Our starting design is a nanobody, modelled with all three CDR loops against a mostly helical surface of a Bacillus nucleoid-associated protein of the YbaB/EbfC family. Everything we will see, structures and outcomes alike, comes from prediction, and real binding may differ.

The target sequence is: MNESRFEKLRSDVFSYFNNEEFEPIEVTEKELVTLTIDENFQVKNLSIQANTNSFDIYQLEKGLIVAFNKAVQKVADLHGKRLSETILKNRSN

The nanobody starts as: QVQLVESGGGLVQAGGSLRLSCAASGRILRLLFMGWFRQAPGKERESVAAIDMYLGITHYADSVKGRFTISRDNSKNTVYLQMNSLKPEDTAVYYCAAIFLGGPGAGGPQEYWGQGTQVTVSS

Here is the predicted structure of the unmutated complex.
Amino acid sequence: MNESRFEKLRSDVFSYFNNEEFEPIEVTEKELVTLTIDENFQVKNLSIQANTNSFDIYQLEKGLIVAFNKAVQKVADLHGKRLSETILKNRSN
Amino acid sequence: QVQLVESGGGLVQAGGSLRLSCAASGRILRLLFMGWFRQAPGKERESVAAIDMYLGITHYADSVKGRFTISRDNSKNTVYLQMNSLKPEDTAVYYCAAIFLGGPGAGGPQEYWGQGTQVTVSS
């Protein structure tokens, strides 16, 4: 039985996701919203800095959407990076 | 839903060239890997080439090294297989496959396969 190179890469990908952990990622949007998100796309903390003299609920709502979407994309990109580095390291060994 | 659309197959004389394309579309948060497989009549499917979408690290079957080149365009979620110096033994249905993250609610990595494109190399 011959094992294909793609089957090995597939196995490495799924093993990576079963075992990989990293420190939560922090995203801040316009000094208004800060959130942290983990490797499983779970928000771990949310902090809102609002000035009562200049508060705008619609601006806050937009900031939250932007912050969350940025955080999700950053986690996805970090997975792509760490996975590629893991495979490169395994290839050289 | 996710779709892989293959194109570029066809009939070519030995020594000629073809370029395959595979475009991924749908609910894709991040492509992780894409690759090409082939299956000739009466043979098992075999890997041809693969590429990771972040660093662009490539992998090739020994039978195609130096003749085939895999490349990617992340802005289009697309991979290409440039096939040069084609031989009759390269005749097969070529399949594209992808491994990707679908989004926060999709669970872990997901895998999808194209329907294949025929490559025929005549003597």

Numbering runs sequentially along each chain, without an antibody scheme. CDR1 lays nonpolar side chains across the target's helices and reaches its loop residue Phe41. CDR2 follows the target from Gly80 to Arg91, while CDR3 touches an aromatic patch including Phe14 and Phe17. Salt bridges join the binder's Arg30 to the target's Asp77, and the binder's Glu111 to the target's Arg10. Each trial modifies the best design so far, which we call the template.

## Trial 1: position 32

L32W, in CDR1, is predicted to weaken binding. Leucine rests against the target's Phe17 and Leu83; tryptophan keeps Leu83 but trades Phe17 for Val13. The binder's Arg30 also slips off the target's Ala76. The broad ring may fit this spot poorly, and we keep leucine.

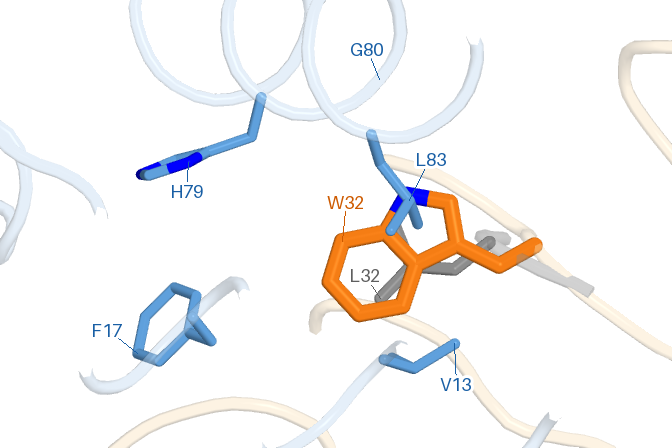
L32W near the target's Val13, Phe17 and Leu83, with the old side chain in gray, the new in orange and target residues in blue. Each close-up shows one of several predicted models, with close polar atoms joined by dashes; only those that persist from model to model count as bonds in the text.

## Trial 2: position 58

With T58Y, the nanobody is less likely to bind, by the model. Thr58, in CDR2, hydrogen-bonds through its backbone to the target's Arg91. The variant cannot be placed reliably, so we cannot tell what becomes of that bond. Threonine stays.

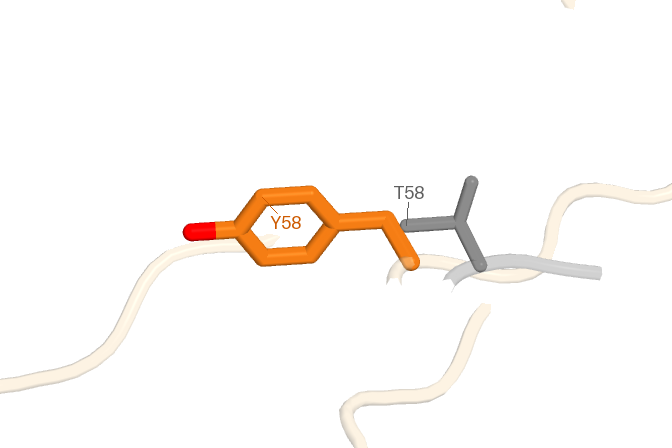
T58Y, with no target residue near enough to draw.

## Trial 3: position 33

F33L is predicted to improve binding. In CDR1, phenylalanine touches the target's Leu9, Val13 and Ile87. Leucine keeps Leu9 and picks up Phe6, which the binder's Ala50 releases. A smaller, still nonpolar side chain may settle more comfortably against this helix. This becomes the template.

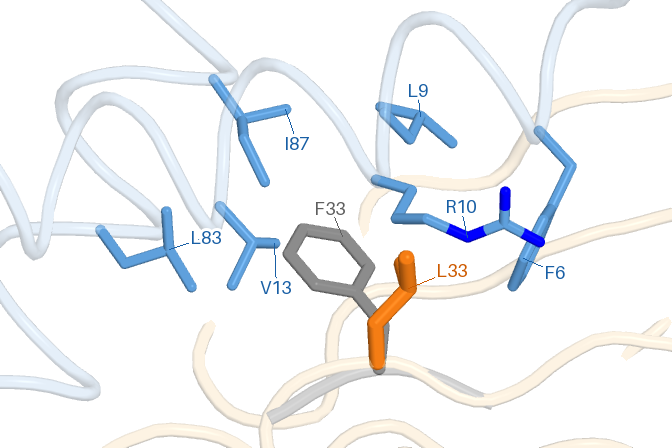
F33L among the target's Phe6, Leu9, Val13 and Ile87.

## Trial 4: position 29

L29F is predicted to impair binding severely. The template's Leu29, in CDR1, nestles against the target's Phe41, Val72, Gln73 and Ala76, with a backbone hydrogen bond to Gln73. Phenylalanine loses Gln73 altogether, and the binder's Leu101 comes away from Ala76. The ring is probably too bulky for this niche, and leucine remains.

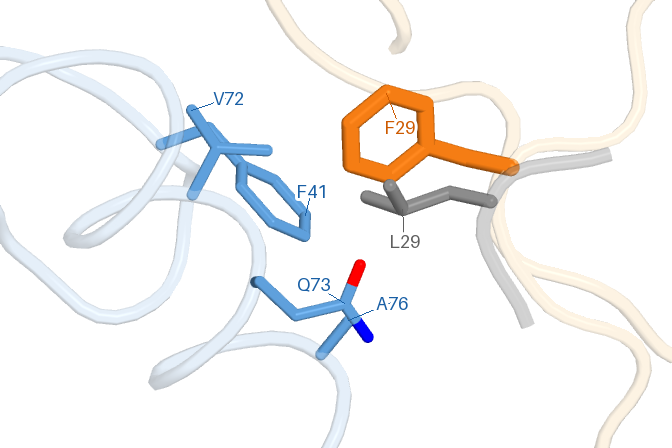
L29F beside the target's Phe41, Val72, Gln73 and Ala76.

## Trial 5: position 111

E111P, in CDR3, is inferior by the score. Glutamate forms a salt bridge with the target's Arg10, whereas proline only grazes Arg10 and Phe14. Losing the charge pair is the likely cost, though proline also constrains the backbone. We retain glutamate.

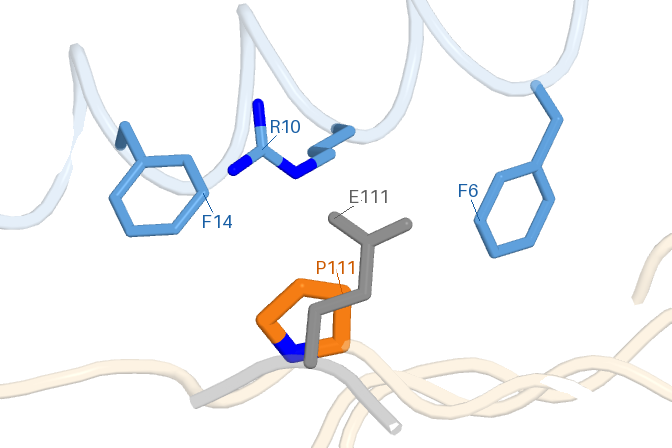
E111P with the target's Phe6, Arg10 and Phe14.

## Trial 6: positions 52 and 54

The CDR2 pair D52A+Y54L is predicted to be very harmful. Asp52 hydrogen-bonds to the target's Ser84, and Tyr54 lies over Gly80, Lys81 and Ser84. Alanine merely brushes the target's Ile87, and leucine covers only Gly80. Either the missing bond or the reduced coverage could be responsible, and neither substitution is kept.

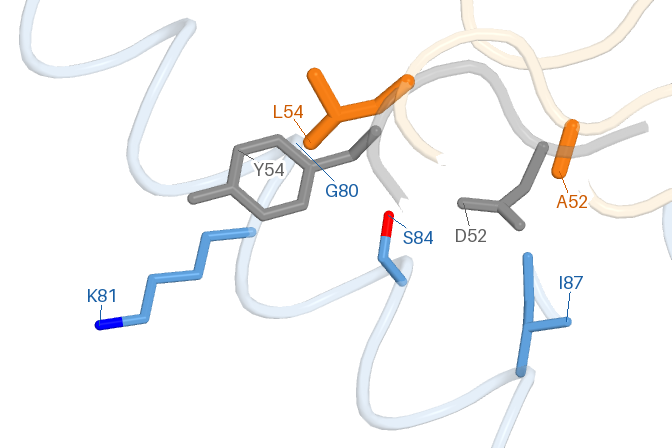
D52A+Y54L along the target's Gly80, Lys81, Ser84 and Ile87.

## Trial 7: position 30

The model expects R30Y to weaken binding sharply. This CDR1 arginine leans on the target's Ala76 and pairs with Asp77. Tyrosine touches Ala76 and Gly80 but has no positive charge to offer, and the binder's Leu29 and Leu101 both lose Ala76. The salt bridge may help seat the surrounding residues, and arginine stays.

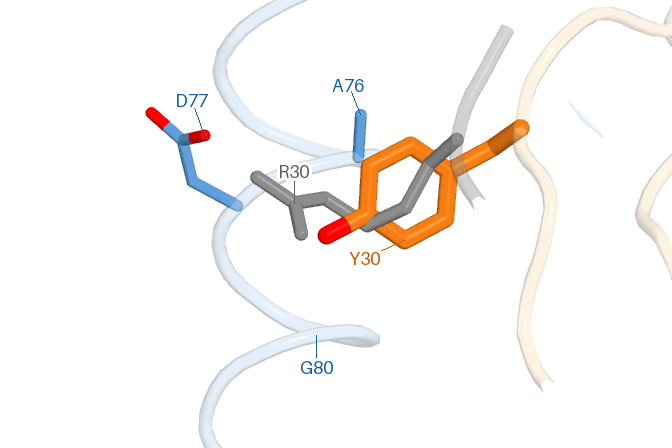
R30Y next to the target's Ala76, Asp77 and Gly80.

## Trial 8: positions 29 and 52

L29H+D52S makes the nanobody much less likely to bind, by the model. It puts a polar ring where leucine meets the target's Phe41 and Val72, and shortens the side chain that hydrogen-bonds to the target's Ser84. No dependable pose emerges, so we can neither read new contacts nor divide the blame. The template stands.

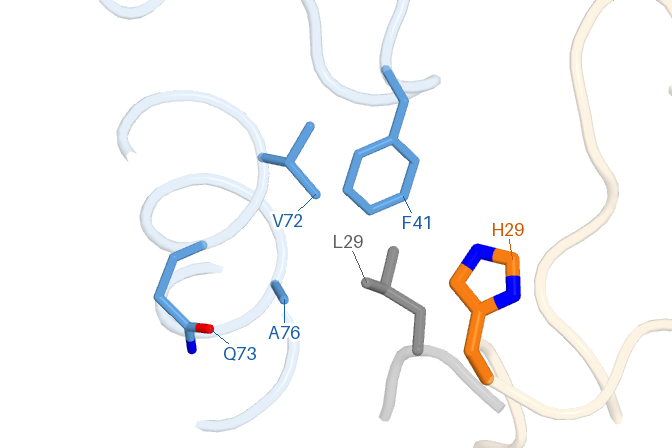
L29H, from L29H+D52S, with the target's Phe41, Val72, Gln73 and Ala76.

## Trial 9: positions 30 and 111

R30N+E111G is far inferior by the score. Asn30 stays against the target's Ala76 and hydrogen-bonds to its backbone, but the salt bridge to Asp77 is gone. Gly111 gives up the target's Arg10 and finds no lasting partner. We cannot separate their effects, although the result fits the earlier losses at each position. Both charged residues remain.

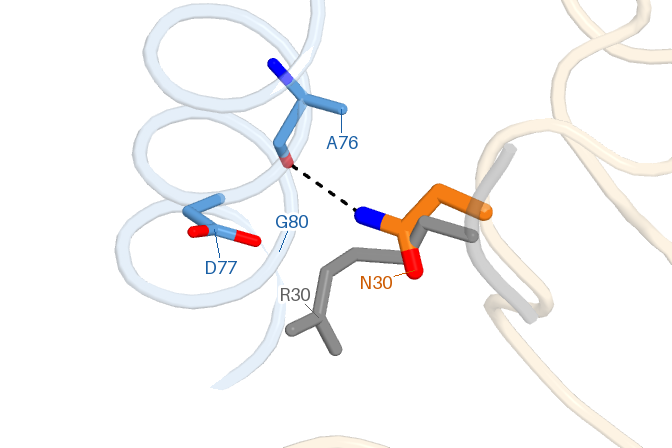
R30N, from R30N+E111G, beside the target's Ala76, Asp77 and Gly80.

## Trial 10: position 57

I57T, in CDR2, is predicted to be harmless, with no clear gain. Isoleucine contacts the target's Leu88 and Arg91, and threonine keeps just Arg91. Meanwhile, the backbone of the binder's Leu55 gains a hydrogen bond to the target's Ser84, perhaps offsetting the lost packing. The template keeps isoleucine.

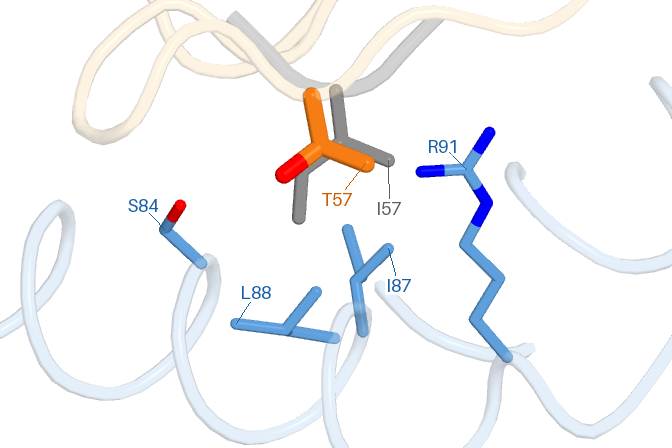
I57T near the target's Ser84, Ile87, Leu88 and Arg91.

## Trial 11: positions 33 and 57

Together, L33K+I57L are predicted to impair binding. Position 33 shifts from the target's Phe6 and Leu9 to Leu9 and Val13, while position 57 shifts from Leu88 and Arg91 to Ile87 and Leu88. Placing a charge among nonpolar residues could be costly, but the lysine is not tested alone. Neither is carried forward.

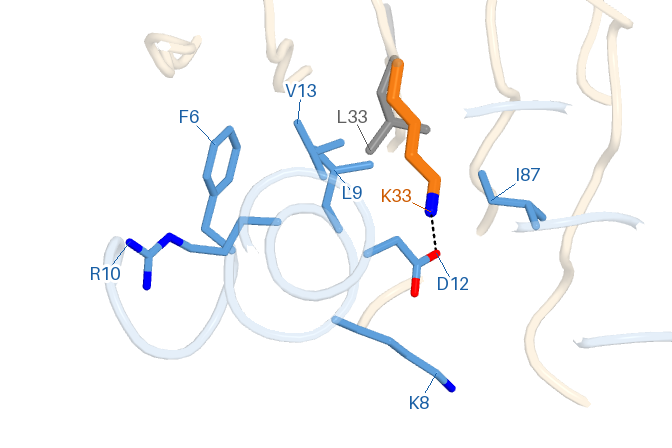
L33K, from L33K+I57L, among target residues including Phe6, Leu9, Arg10 and Val13.

## Trial 12: position 101

A large loss in binding is predicted for L101Y. This CDR3 leucine fits against the target's Phe17, Ala76 and His79. Tyrosine keeps Phe17 but exchanges the others for Phe41, and the binder's Pro104 loses the target's Val72. The longer ring seems to unsettle the loop's fit, so leucine stays.

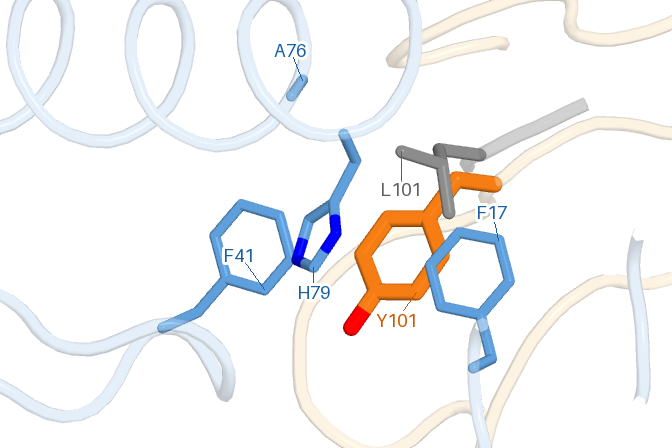
L101Y with the target's Phe17, Phe41, Ala76 and His79.

## Trial 13: position 55

L55Q leaves predicted binding about the same. Leucine, in CDR2, rests on the target's Ser84; glutamine does too, and adds a hydrogen bond to it. That bond may only repay the cost of taking the polar groups out of water. We continue with leucine.

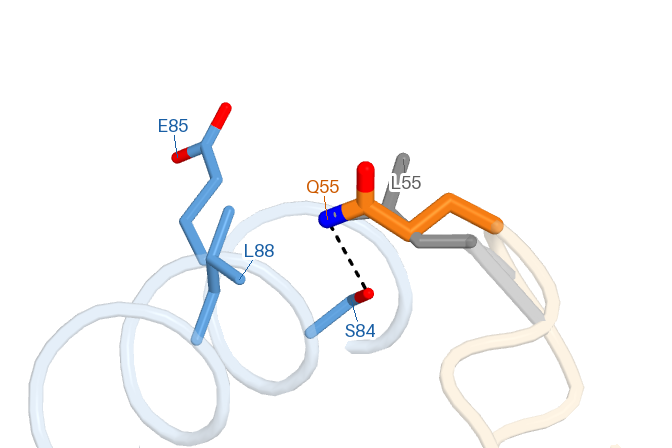
L55Q beside the target's Ser84, Glu85 and Leu88.

## Trial 14: position 32

By the score, L32I is inferior to the template. Isoleucine preserves leucine's contacts with the target's Phe17 and Leu83 and even adds Val13, so the contacts do not explain the loss. Taken with the tryptophan result, this suggests that leucine's particular shape matters here, and we keep it.

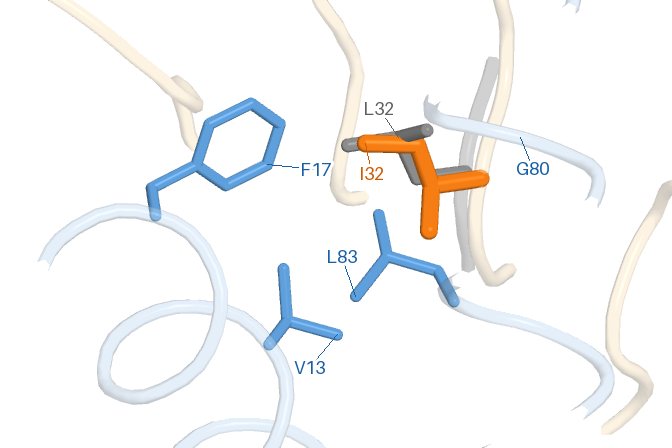
L32I among the target's Val13, Phe17, Gly80 and Leu83.

## Trial 15: positions 57 and 59

I57T+H59W is predicted to strengthen binding. Position 57 leaves the target's Leu88 and Arg91 and just skims Lys89. Nearby in CDR2, histidine touches the target's Arg5 and Leu9, whereas tryptophan spans Leu9, Leu88, Arg91 and Asn93 and hydrogen-bonds to the backbone of Arg91.

Since I57T alone is neutral on this same template, the gain points to tryptophan, at least alongside threonine. Its broad ring plausibly bridges the two ends of the target chain. Both substitutions enter the template.

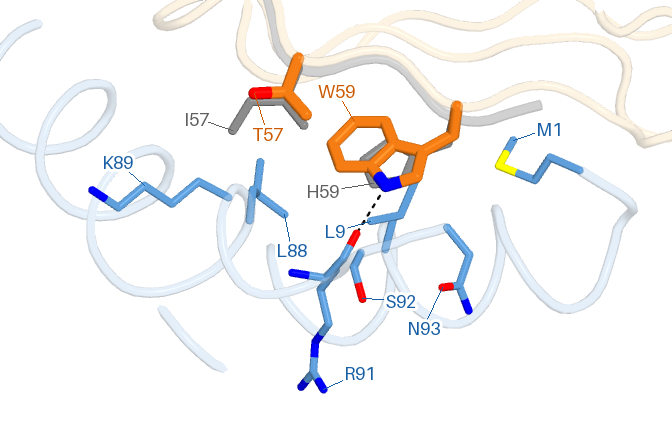
I57T+H59W with target residues including Leu9, Leu88, Lys89, Arg91 and Asn93.

## Trial 16: position 29

With L29D, the nanobody is far less likely to bind, by the model. Leucine sits against the target's Phe41, Val72 and Ala76, and the aspartate variant has no trustworthy pose. A charge is probably unwelcome on this nonpolar patch, especially near the target's Asp77. Along with phenylalanine, this suggests that both shape and nonpolar character count. Leucine remains.

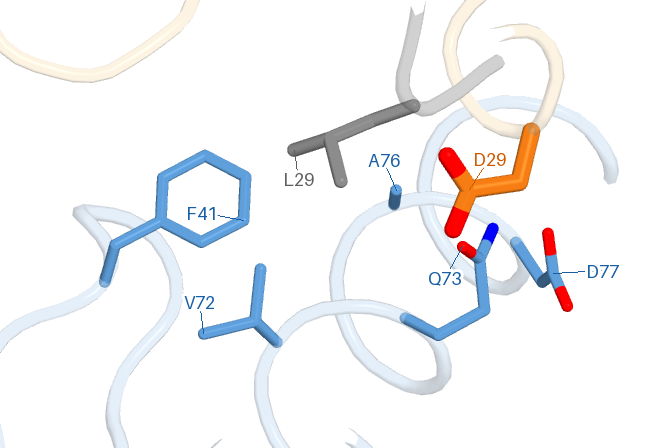
L29D laid onto the template's pose, with the target's Phe41, Val72, Gln73, Ala76 and Asp77.

## Trial 17: position 35

G35R, in CDR1, is predicted to be helpful. Glycine hardly reaches the target's Phe6, while arginine lies against the target's Arg10, despite their matching charges. Around it, the binder's Leu33, Phe37 and Ile99 release Phe6, and Leu33 gains the target's Val13. In the framework, Ser47 gains a backbone hydrogen bond to the target's Glu3, though the binder's Glu46 also nears that acidic residue.

Arginines can stack, and filling the space beside glycine may help, but these mixed contacts give no clear explanation. The substitution is carried forward.

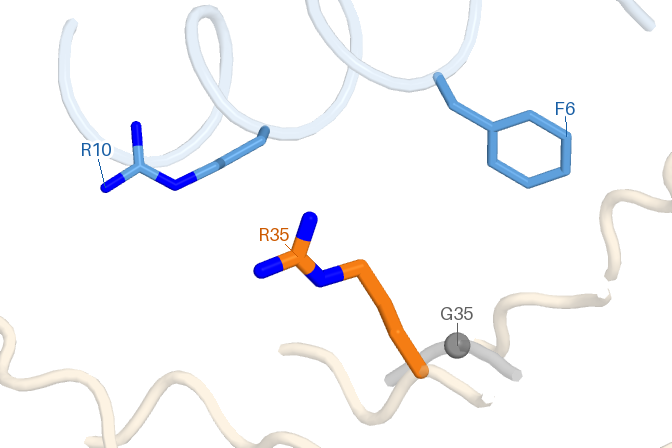
G35R beside the target's Phe6 and Arg10.

## The resulting design

The best design overall carries F33L+G35R+I57T+H59W. It is far superior to the start by the score, and its interface is modelled with confidence. In that model, the binder's Trp59 touches the target's Met1, Phe6, Leu9, Ile87 and Arg91, and neighbouring framework residues also engage the target's N-terminus.

Its sequence is: QVQLVESGGGLVQAGGSLRLSCAASGRILRLLLMRWFRQAPGKERESVAAIDMYLGTTWYADSVKGRFTISRDNSKNTVYLQMNSLKPEDTAVYYCAAIFLGGPGAGGPQEYWGQGTQVTVSS

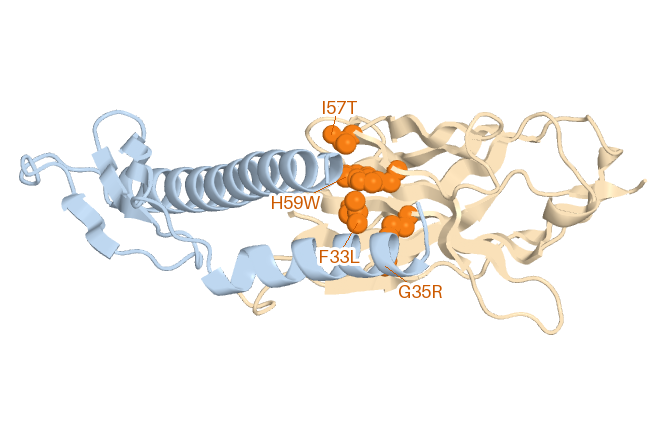
The final complex, with the target in pale blue, the binder in pale orange and side chains that differ from the start as orange spheres.

## What this target wants

The predictions favor compact nonpolar side chains at the heart of the interface. The binder's Leu29 suits the target's Phe41, Val72 and Ala76; its Leu32 suits Phe17 and Leu83; its Leu33 suits Leu9 and Val13; and its Leu101 suits Phe17, Ala76 and His79. Leucine outperforms an aromatic ring at each.

They also favor keeping the salt bridges, with binder Arg30 facing target Asp77 and binder Glu111 facing target Arg10. In CDR2, they support retaining Thr58, and Asp52 and Tyr54 as a pair near the target's Ser84. Larger side chains are favored at binder position 59, where tryptophan accompanies Thr57, and at position 35, where arginine helps for uncertain reasons. Binder positions 55 and 57 tolerate the polar replacements tried.

What the model argues against is crowding the leucine sites with rings, putting a charge at binder position 29, or giving up either salt bridge. And an added contact is no guarantee: even isoleucine in place of the binder's Leu32 is predicted to weaken binding.